# Substitutions in an antibody against a Deinococcus DUF4129 protein

The starting design is an antibody Fv modelled against a largely helical surface of a DUF4129 domain-containing protein from Deinococcus. All structures and binding effects described here are computed predictions, not measurements.

Target sequence, possibly one domain of the protein: RPALAFVRRRALPPDPALLALHDLSTRLRLPRGPGETPTAYAERAAAHSPQQAPLLRDIARRFNALRYGPQASPEELRQLQALVRQVRRTERT

Starting design: VH: EVKLDETGGGLVQPGRPMKLSCVASGFDFSIYFMNWVRQSPEKGLEWVAQIFSGPYVTETYYSDSVKGRFTISRDDSKSSVYLQMNNLRVEDMGIYYCTGSKNNKNYWGQGTSVTVSS VL: DVVMTQTPLSLPVSLGDQASISCRSSQSLYLYGFGDALRWYLQKPGQSPKVLIYKASNRDSGVPDRFSGSGSGTDFTLKISRVEAEDLGVYFCSQDIEYPYTFGGGTKLEIK

A model of the two together, with the target as the first chain:
């Protein structure tokens, strides 16, 4: 089973940073558009939820640093996840 | 250049409190995740607690063995991290290290000794 | 909790020998987009641990190239190509993929 174990490890779960961004969109009931950058999404989300605008912009900045910055680490990912958990859920429509 | 300097250790009786301090220099303390890690002959290296950096999130995390008894805190204006240890037990004794991490950098202090004995 | 198992516990060597230290985790340390969340440390006598390797295979700055890390998932190895006196001490591995962060039990590199 060594070869199967190796193949199974290569088929790991989806990108956890993208999962965090998806969780954000779910909390806000505001889907991210095709090709919409995290920064652009954060601005649109800020208009949707103005009281949380600074938090939403910080989430986008940290997502971009995590994915496009010089180094990523598990701690930065956990901090991104923690920021998303602080986002107030949008109530029922 | 990078320095983490732990103080506050010593001898304490079981059930009593103790507070550890760690002063940092040589790096931008305010953006670093800070931890306490302890070392004993019986259990080796054990992670104790972590506190996040940043203005919107100051989450703290604890090992199960200290949860409810220990509190990690930080004061960025003093470049310092603290560990308040309440209701100390014999199994808490060891050398306590202050550690900091950011972008795969990981710094350790020299440690401060905590002896829990009646 | 992620259990980190190091072997051997003690590794007696002669100066100039190659040394090899194993670290195994009870679950995968792989994190998509990051790699393997494994560090190696050396604790020299009377000192605190110091990072040698991060992300399983990356040498920290200032670490000699005789140190190399390899492995992925659950099985990791630290090799020292030619042991020098300054390499003696206790080597630890660690994971930081999930709480609680955990360390291996250590491997003492010592002279025969």

The prefixes H: and L: mark the binder's heavy and light chains, and unprefixed residues belong to the target. Numbering runs sequentially along each chain, without an antibody numbering scheme.

The interface centers on one target helix. H:Gln50 and H:Ser101 hydrogen-bond to Glu75, H:Lys102 forms a salt bridge with Glu76, and H:Phe33 covers both glutamates and Gln79. H:Phe52, L:Tyr99 and L:Tyr101 surround Arg78, while CDR-L1 reaches Pro16 and Pro74. This antibody is the first working design, and each new design is built on and compared with the current one.

## Design 1

Q: Is glutamate in place of H:Ser101, with asparagine in place of L:Gly33, predicted to be beneficial, detrimental or neutral?

A: Strongly detrimental. No reliable pose emerges. The serine hydrogen-bonds to Glu75, which a glutamate could repel, while the glycine only grazes Arg67. Either substitution may contribute.

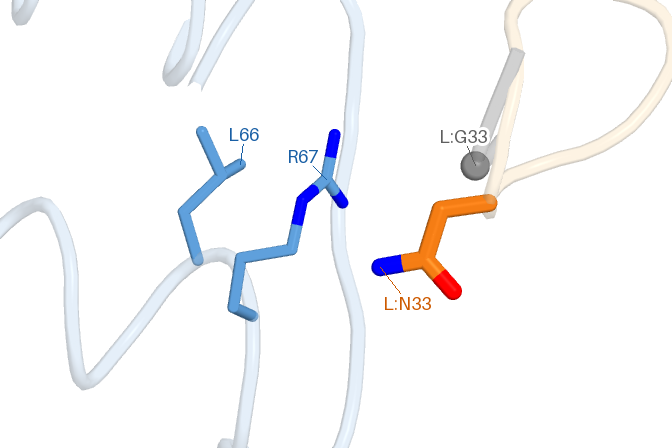
Asparagine (orange) in place of L:Gly33 (gray), overlaid on the earlier pose, with target residues Leu66 and Arg67 (blue). Dashes in these pictures mark polar contacts in a single prediction; the text counts only contacts that most of the models share.

## Design 2

Q: How would arginine in place of L:Tyr30 and glutamine in place of L:Phe34 change the interaction?

A: They are predicted to weaken it. Within CDR-L1, the tyrosine has no lasting contact, but the phenylalanine rests on Ala72, Ser73 and Pro74. A flexible amide may replace that ring poorly, though the new pose is too uncertain to tell.

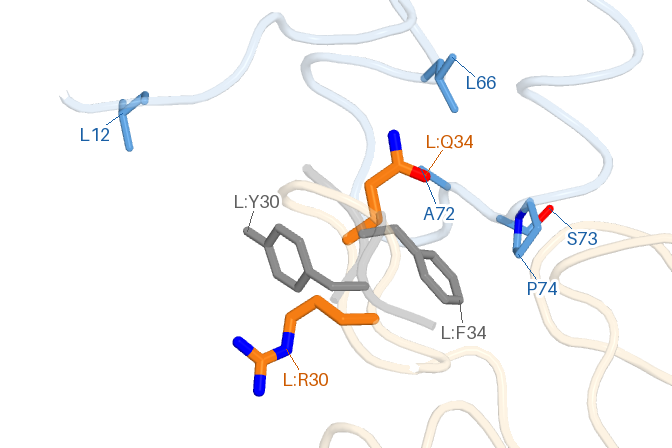
Glutamine in place of L:Phe34 and arginine in place of L:Tyr30, with Leu12, Leu66 and Ala72 to Pro74.

## Design 3

Q: Rate histidine in place of H:Ser101: helps, hurts or neutral?

A: It hurts predicted binding badly. This CDR-H3 substitution alone leaves the complex without a dependable pose. Serine's small hydroxyl probably reaches Glu75 in a space too tight for a ring, and crowding could also explain Design 1.

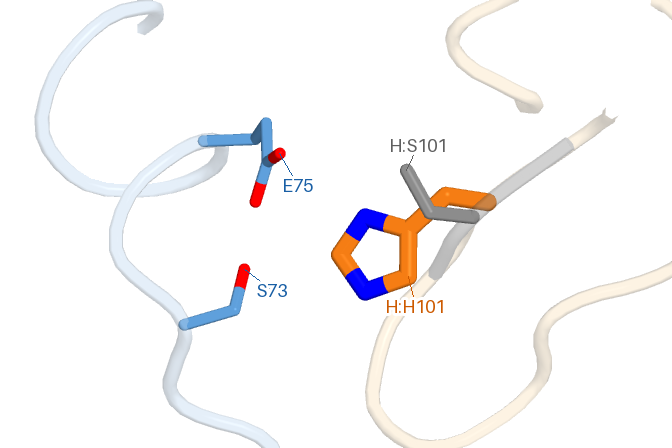
Histidine in place of H:Ser101, with Ser73 and Glu75.

## Design 4

Q: How is predicted binding affected by leucine in place of H:Asn104 and tryptophan in place of L:Tyr32?

A: Positively. In CDR-H3, leucine settles against Gln71, which asparagine only brushes. In CDR-L1, tryptophan keeps the tyrosine's contacts with Asp15 and Pro16 using a broader ring. Either may bury more surface, and both enter the working design.

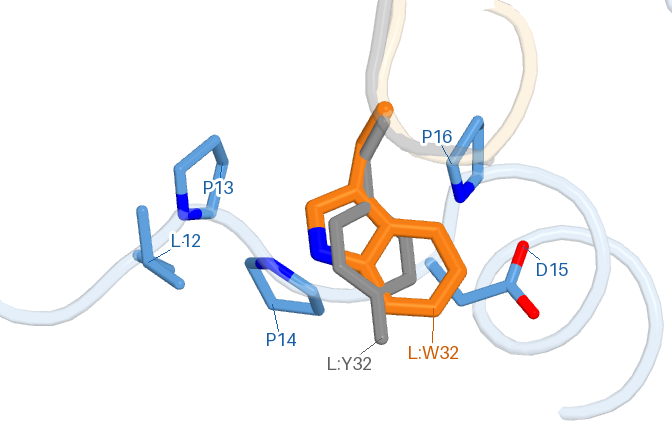
Tryptophan in place of L:Tyr32, with Leu12 to Pro16.

## Design 5

Q: How does computed binding shift, if at all, with arginine in place of H:Lys105?

A: It hardly shifts. Neither side chain steadily engages the target from this CDR-H3 position, and the charge is conserved. L:Trp32 picks up Pro13 without evident benefit, so lysine stays.

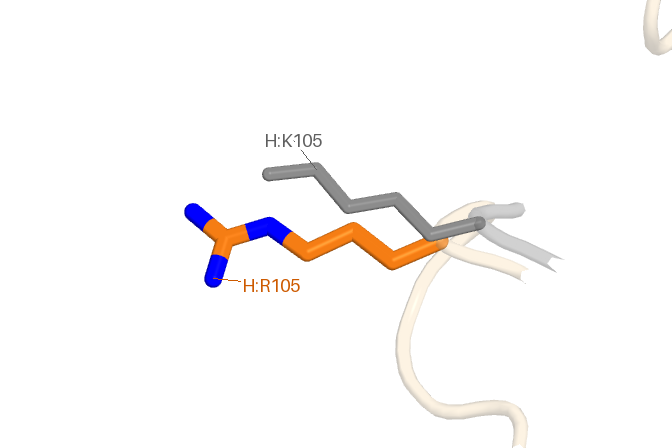
Arginine in place of H:Lys105, with no target residue near enough to draw.

## Design 6

Q: Suppose the binder has histidine in place of H:Phe52 and proline in place of L:Asp96. What happens to binding?

A: It is expected to weaken sharply. Phenylalanine lies against Arg78 and Gln79, whereas histidine scarcely reaches Arg78. In CDR-L3, proline removes a negative charge near Glu75, but loses the backbone hydrogen bond to Arg78 and only skims Pro74. H:Gln50 also loses its bond to Glu75. A looser hold on this helix probably outweighs the contacts gained elsewhere.

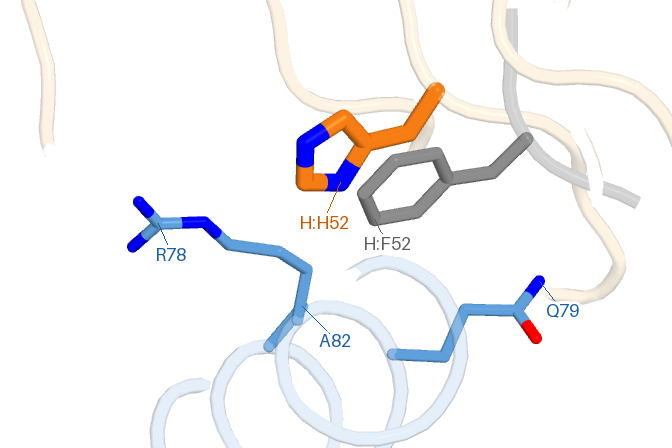
Histidine in place of H:Phe52, with Arg78, Gln79 and Ala82.

## Design 7

Q: Choose a label for phenylalanine in place of H:Gly54 plus valine in place of L:Tyr99: beneficial, detrimental or neutral?

A: Highly detrimental in the prediction, with no trustworthy pose. The glycine, lightly touching Arg62 and Gln79, may allow a CDR-H2 shape that other residues resist. Valine lacks the flat face that tyrosine offers Arg78. The two effects cannot be separated.

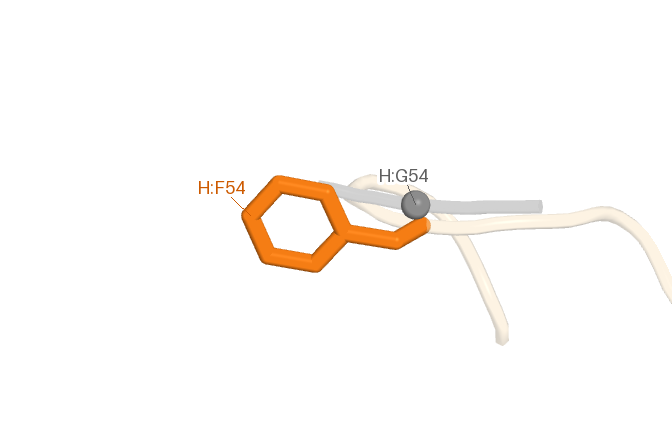
Phenylalanine in place of H:Gly54, with no target residue within drawing range.

## Design 8

Q: How would tyrosine in place of H:Phe52 and asparagine in place of L:Tyr101 change the interaction?

A: They would greatly weaken it, by prediction. Both original rings lean on Arg78, and L:Tyr101 also hydrogen-bonds to it. Asparagine may fall short, or the added hydroxyl may crowd the helix, but no convincing pose is available to decide.

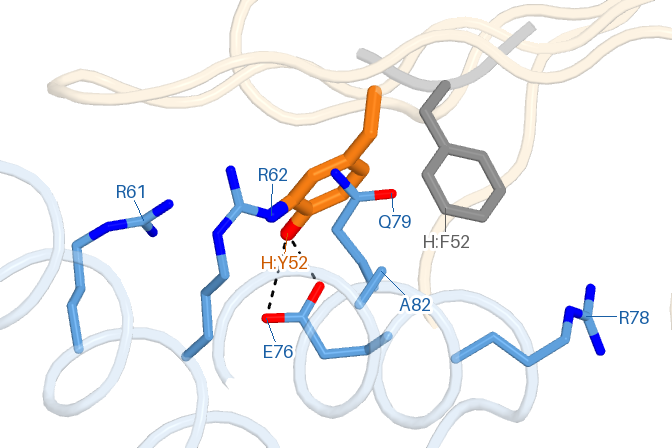
Tyrosine in place of H:Phe52, with target residues including Arg78, Gln79 and Ala82.

## Design 9

Q: Rate proline in place of H:Ser53 with threonine in place of H:Tyr56: helps, hurts or neutral?

A: It helps modelled binding. Proline keeps the backbone hydrogen bond to Gln79 and may stiffen CDR-H2. Threonine gives up Pro54 but still meets Leu55, Asp58 and Leu83, adding a hydrogen bond to Asp58. Both substitutions join the working design, with their individual shares unknown.

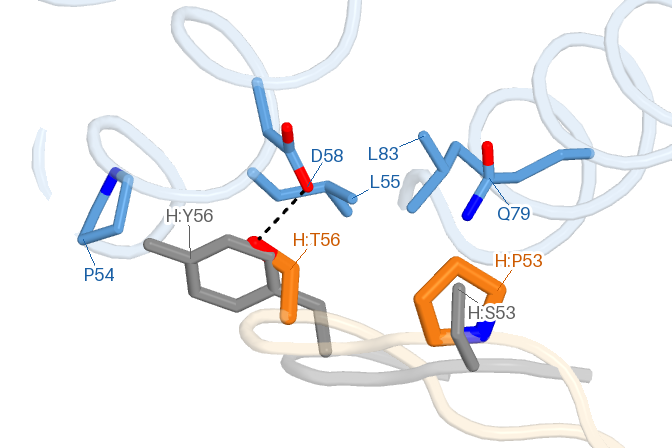
Threonine in place of H:Tyr56 and proline in place of H:Ser53, with Pro54, Leu55, Asp58, Gln79 and Leu83.

## Design 10

Q: How is computed binding affected by histidine in place of H:Phe33 and tyrosine in place of L:Phe34?

A: Negatively. In CDR-H1, histidine keeps Glu75 and hydrogen-bonds to Gln79, but loses the packing against Glu76 and Gln79. Tyrosine keeps Ala72 and trades Ser73 and Pro74 for Leu66. The new polar bond apparently cannot repay the lost packing.

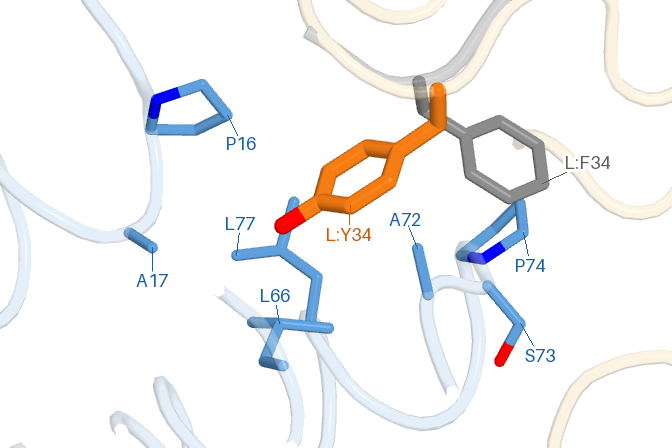
Tyrosine in place of L:Phe34, with target residues including Leu66, Ala72, Ser73 and Pro74.

## Design 11

Q: Does predicted binding shift with tyrosine in place of both H:Thr56 and L:Trp32?

A: Not appreciably. H:Tyr56 hydrogen-bonds to the Pro54 backbone instead of Asp58, and L:Tyr32 loses Pro13 while keeping Pro14 to Pro16. Since both restore starting residues, the earlier gains may owe more to H:Leu104 and H:Pro53, although opposing effects could cancel here. The working design is unchanged.

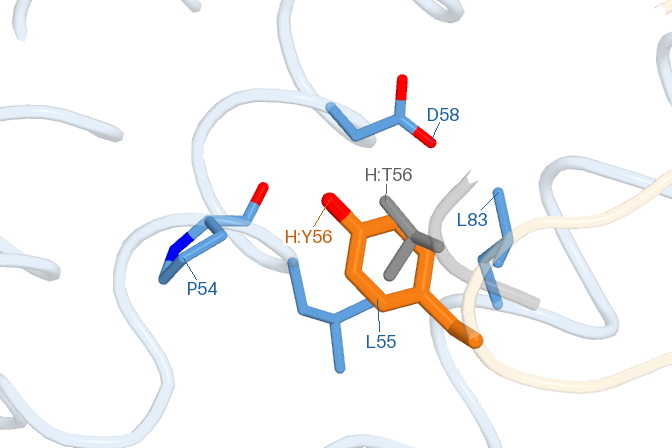
Tyrosine in place of H:Thr56, with Pro54, Leu55, Asp58 and Leu83.

## Design 12

Q: Suppose arginine is put in place of L:Lys55. What happens to modelled binding?

A: Probably very little. Neither residue holds a persistent contact from this CDR-L2 position, and small packing losses at Asp58 and Pro13 seem unimportant. Lysine remains.

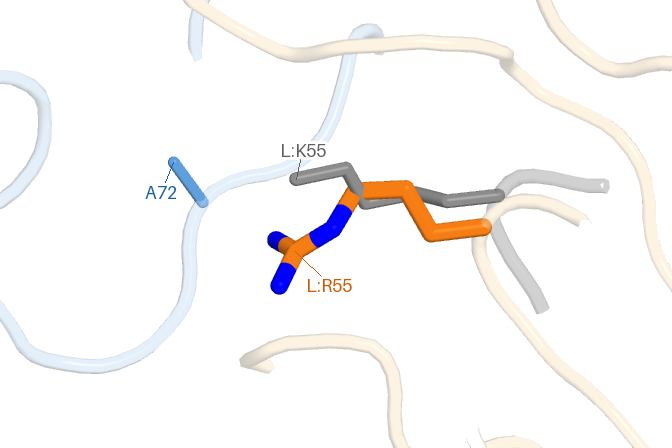
Arginine in place of L:Lys55, with Ala72.

## Design 13

Q: Is glutamine in place of H:Pro55, with histidine in place of H:Lys102, beneficial, detrimental or neutral?

A: About neutral, as computed. The proline makes only glancing contacts, and glutamine makes no steady ones. Histidine loses the salt bridge to Glu76, but also removes lysine's positive charge from beside Arg62, so the effects may offset. Neither substitution is kept.

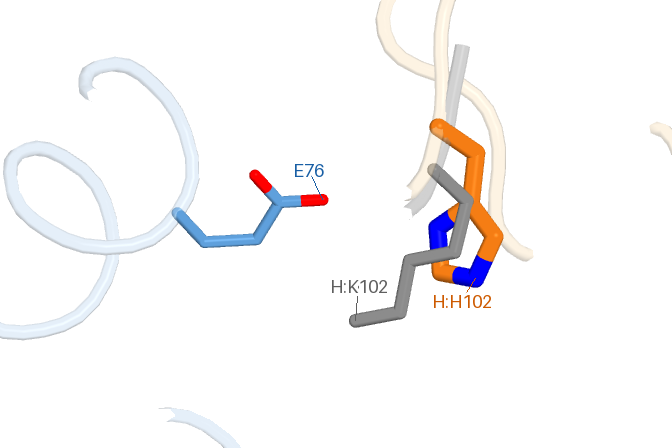
Histidine in place of H:Lys102, with Glu76.

## Design 14

Q: How would arginine in place of H:Gln50 and glutamine in place of H:Gly54 change the interaction?

A: They are expected to weaken it. Arginine exchanges a hydrogen bond to Glu75 for a likely repulsive position near Arg78. The new glutamine lacks glycine's backbone bond to Arg62, present in the working design, and merely brushes Gln79. Either CDR-H2 change could be costly.

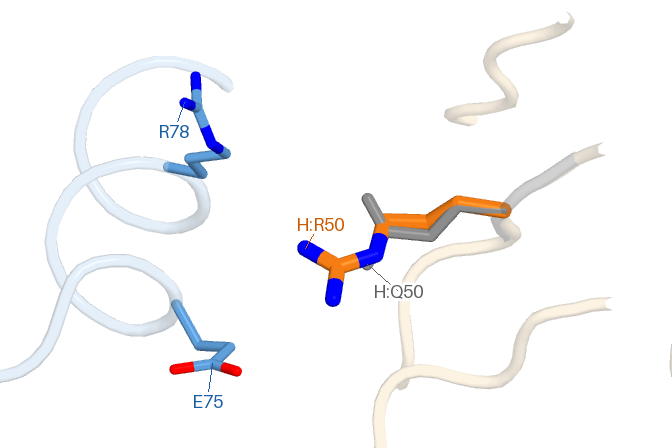
Arginine in place of H:Gln50, with Glu75 and Arg78 and the old binder overlaid on the new pose.

## Design 15

Q: Rate asparagine in place of H:Gly54 with isoleucine in place of H:Leu104: helps, hurts or neutral?

A: It hurts predicted binding. The backbone bond to Arg62 disappears again, as does the bond from H:Thr56 to Asp58. Leucine lies along Gln71, Ala72 and Ser73, whereas isoleucine makes no stable contact, perhaps because it branches nearer the backbone. Neither substitution is tested alone.

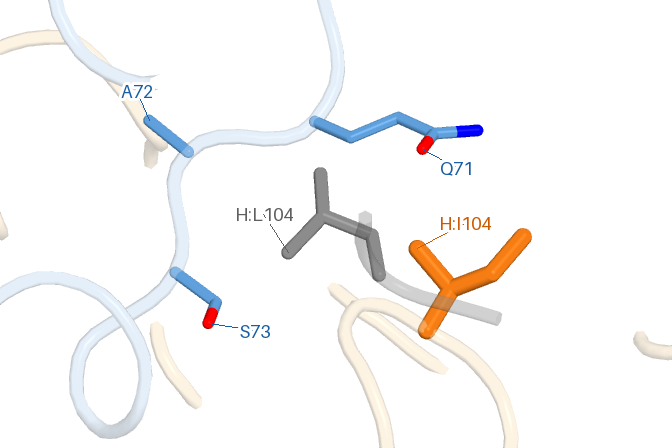
Isoleucine in place of H:Leu104, with Gln71, Ala72 and Ser73.

## Design 16

Q: How is modelled binding affected by serine in place of L:Ala37?

A: Positively. Alanine hardly reaches Pro74, while the slightly larger serine sits against it. L:Leu31 moves from Leu77 to Pro16, and L:Asp96 is no longer close to the like-charged Glu75. A snugger CDR-L1 and reduced repulsion plausibly explain the gain. Serine enters the working design.

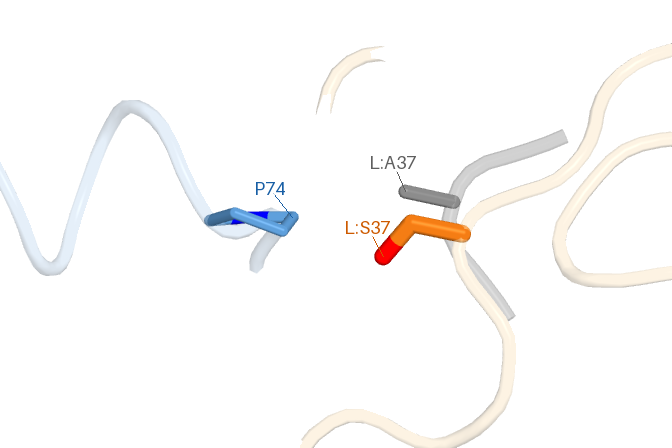
Serine in place of L:Ala37, with Pro74.

## Design 17

Q: How does predicted binding shift, if at all, with histidine in place of both H:Phe33 and L:Phe34?

A: It shifts downward. H:His33 hydrogen-bonds to Glu75 and Gln79 but leaves Glu76. L:His34 bonds to the backbones of Leu66 and Ala72 but leaves Ser73, Pro74 and Leu77. As in Design 10, polar bonds seem a poor trade for packing, perhaps because polar groups must shed water to form them. Both phenylalanines stay.

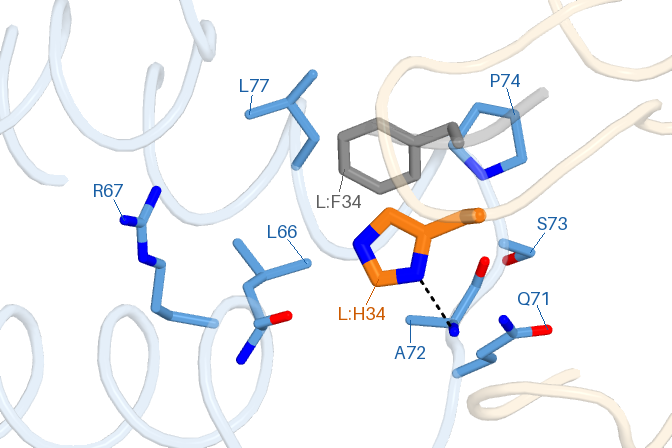
Histidine in place of L:Phe34, with target residues including Leu66, Ala72, Pro74 and Leu77.

## The resulting antibody

Design 16 is the best overall, with a confidently modelled interface and far better predicted binding than the start. It carries H:Pro53, H:Thr56, H:Leu104, L:Trp32 and L:Ser37.

Final sequence: VH: EVKLDETGGGLVQPGRPMKLSCVASGFDFSIYFMNWVRQSPEKGLEWVAQIFPGPTVTETYYSDSVKGRFTISRDDSKSSVYLQMNNLRVEDMGIYYCTGSKNLKNYWGQGTSVTVSS VL: DVVMTQTPLSLPVSLGDQASISCRSSQSLYLWGFGDSLRWYLQKPGQSPKVLIYKASNRDSGVPDRFSGSGSGTDFTLKISRVEAEDLGVYFCSQDIEYPYTFGGGTKLEIK

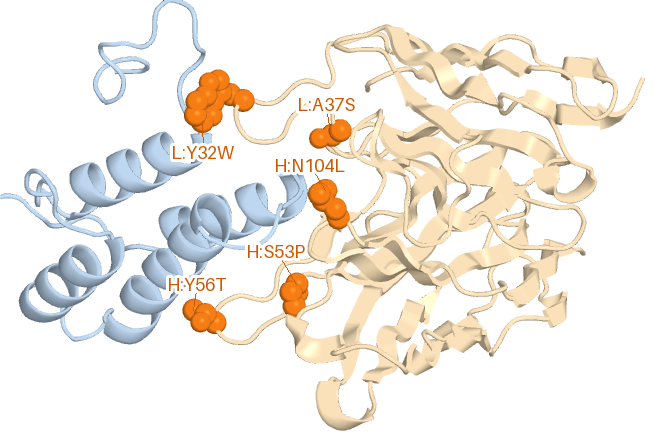
The final complex, with the target pale blue, the binder pale orange and the substituted side chains as orange spheres.

## What this target wants

The predictions favor preserving the hold on Glu75 to Gln79. That means a small hydrogen-bonding side chain at H:Ser101, a neutral amide at H:Gln50, a nonpolar ring at H:Phe33, and the aromatics H:Phe52, L:Tyr99 and L:Tyr101 around Arg78. Apart from H:Ser101, these preferences rest on paired substitutions.

Around that center, they favor close packing along Gln71 to Pro74 by H:Leu104, L:Phe34 and L:Ser37, the last being the only gain isolated by a single substitution. H:Pro53 and H:Gly54 supply backbone bonds to Gln79 and Arg62, while H:Thr56 and L:Trp32 can jointly give way to tyrosine.

The predictions disfavor bulk beside Glu75, positive charge or lost rings beside Arg78, a side chain at H:Gly54, and giving up phenylalanine packing for extra hydrogen bonds.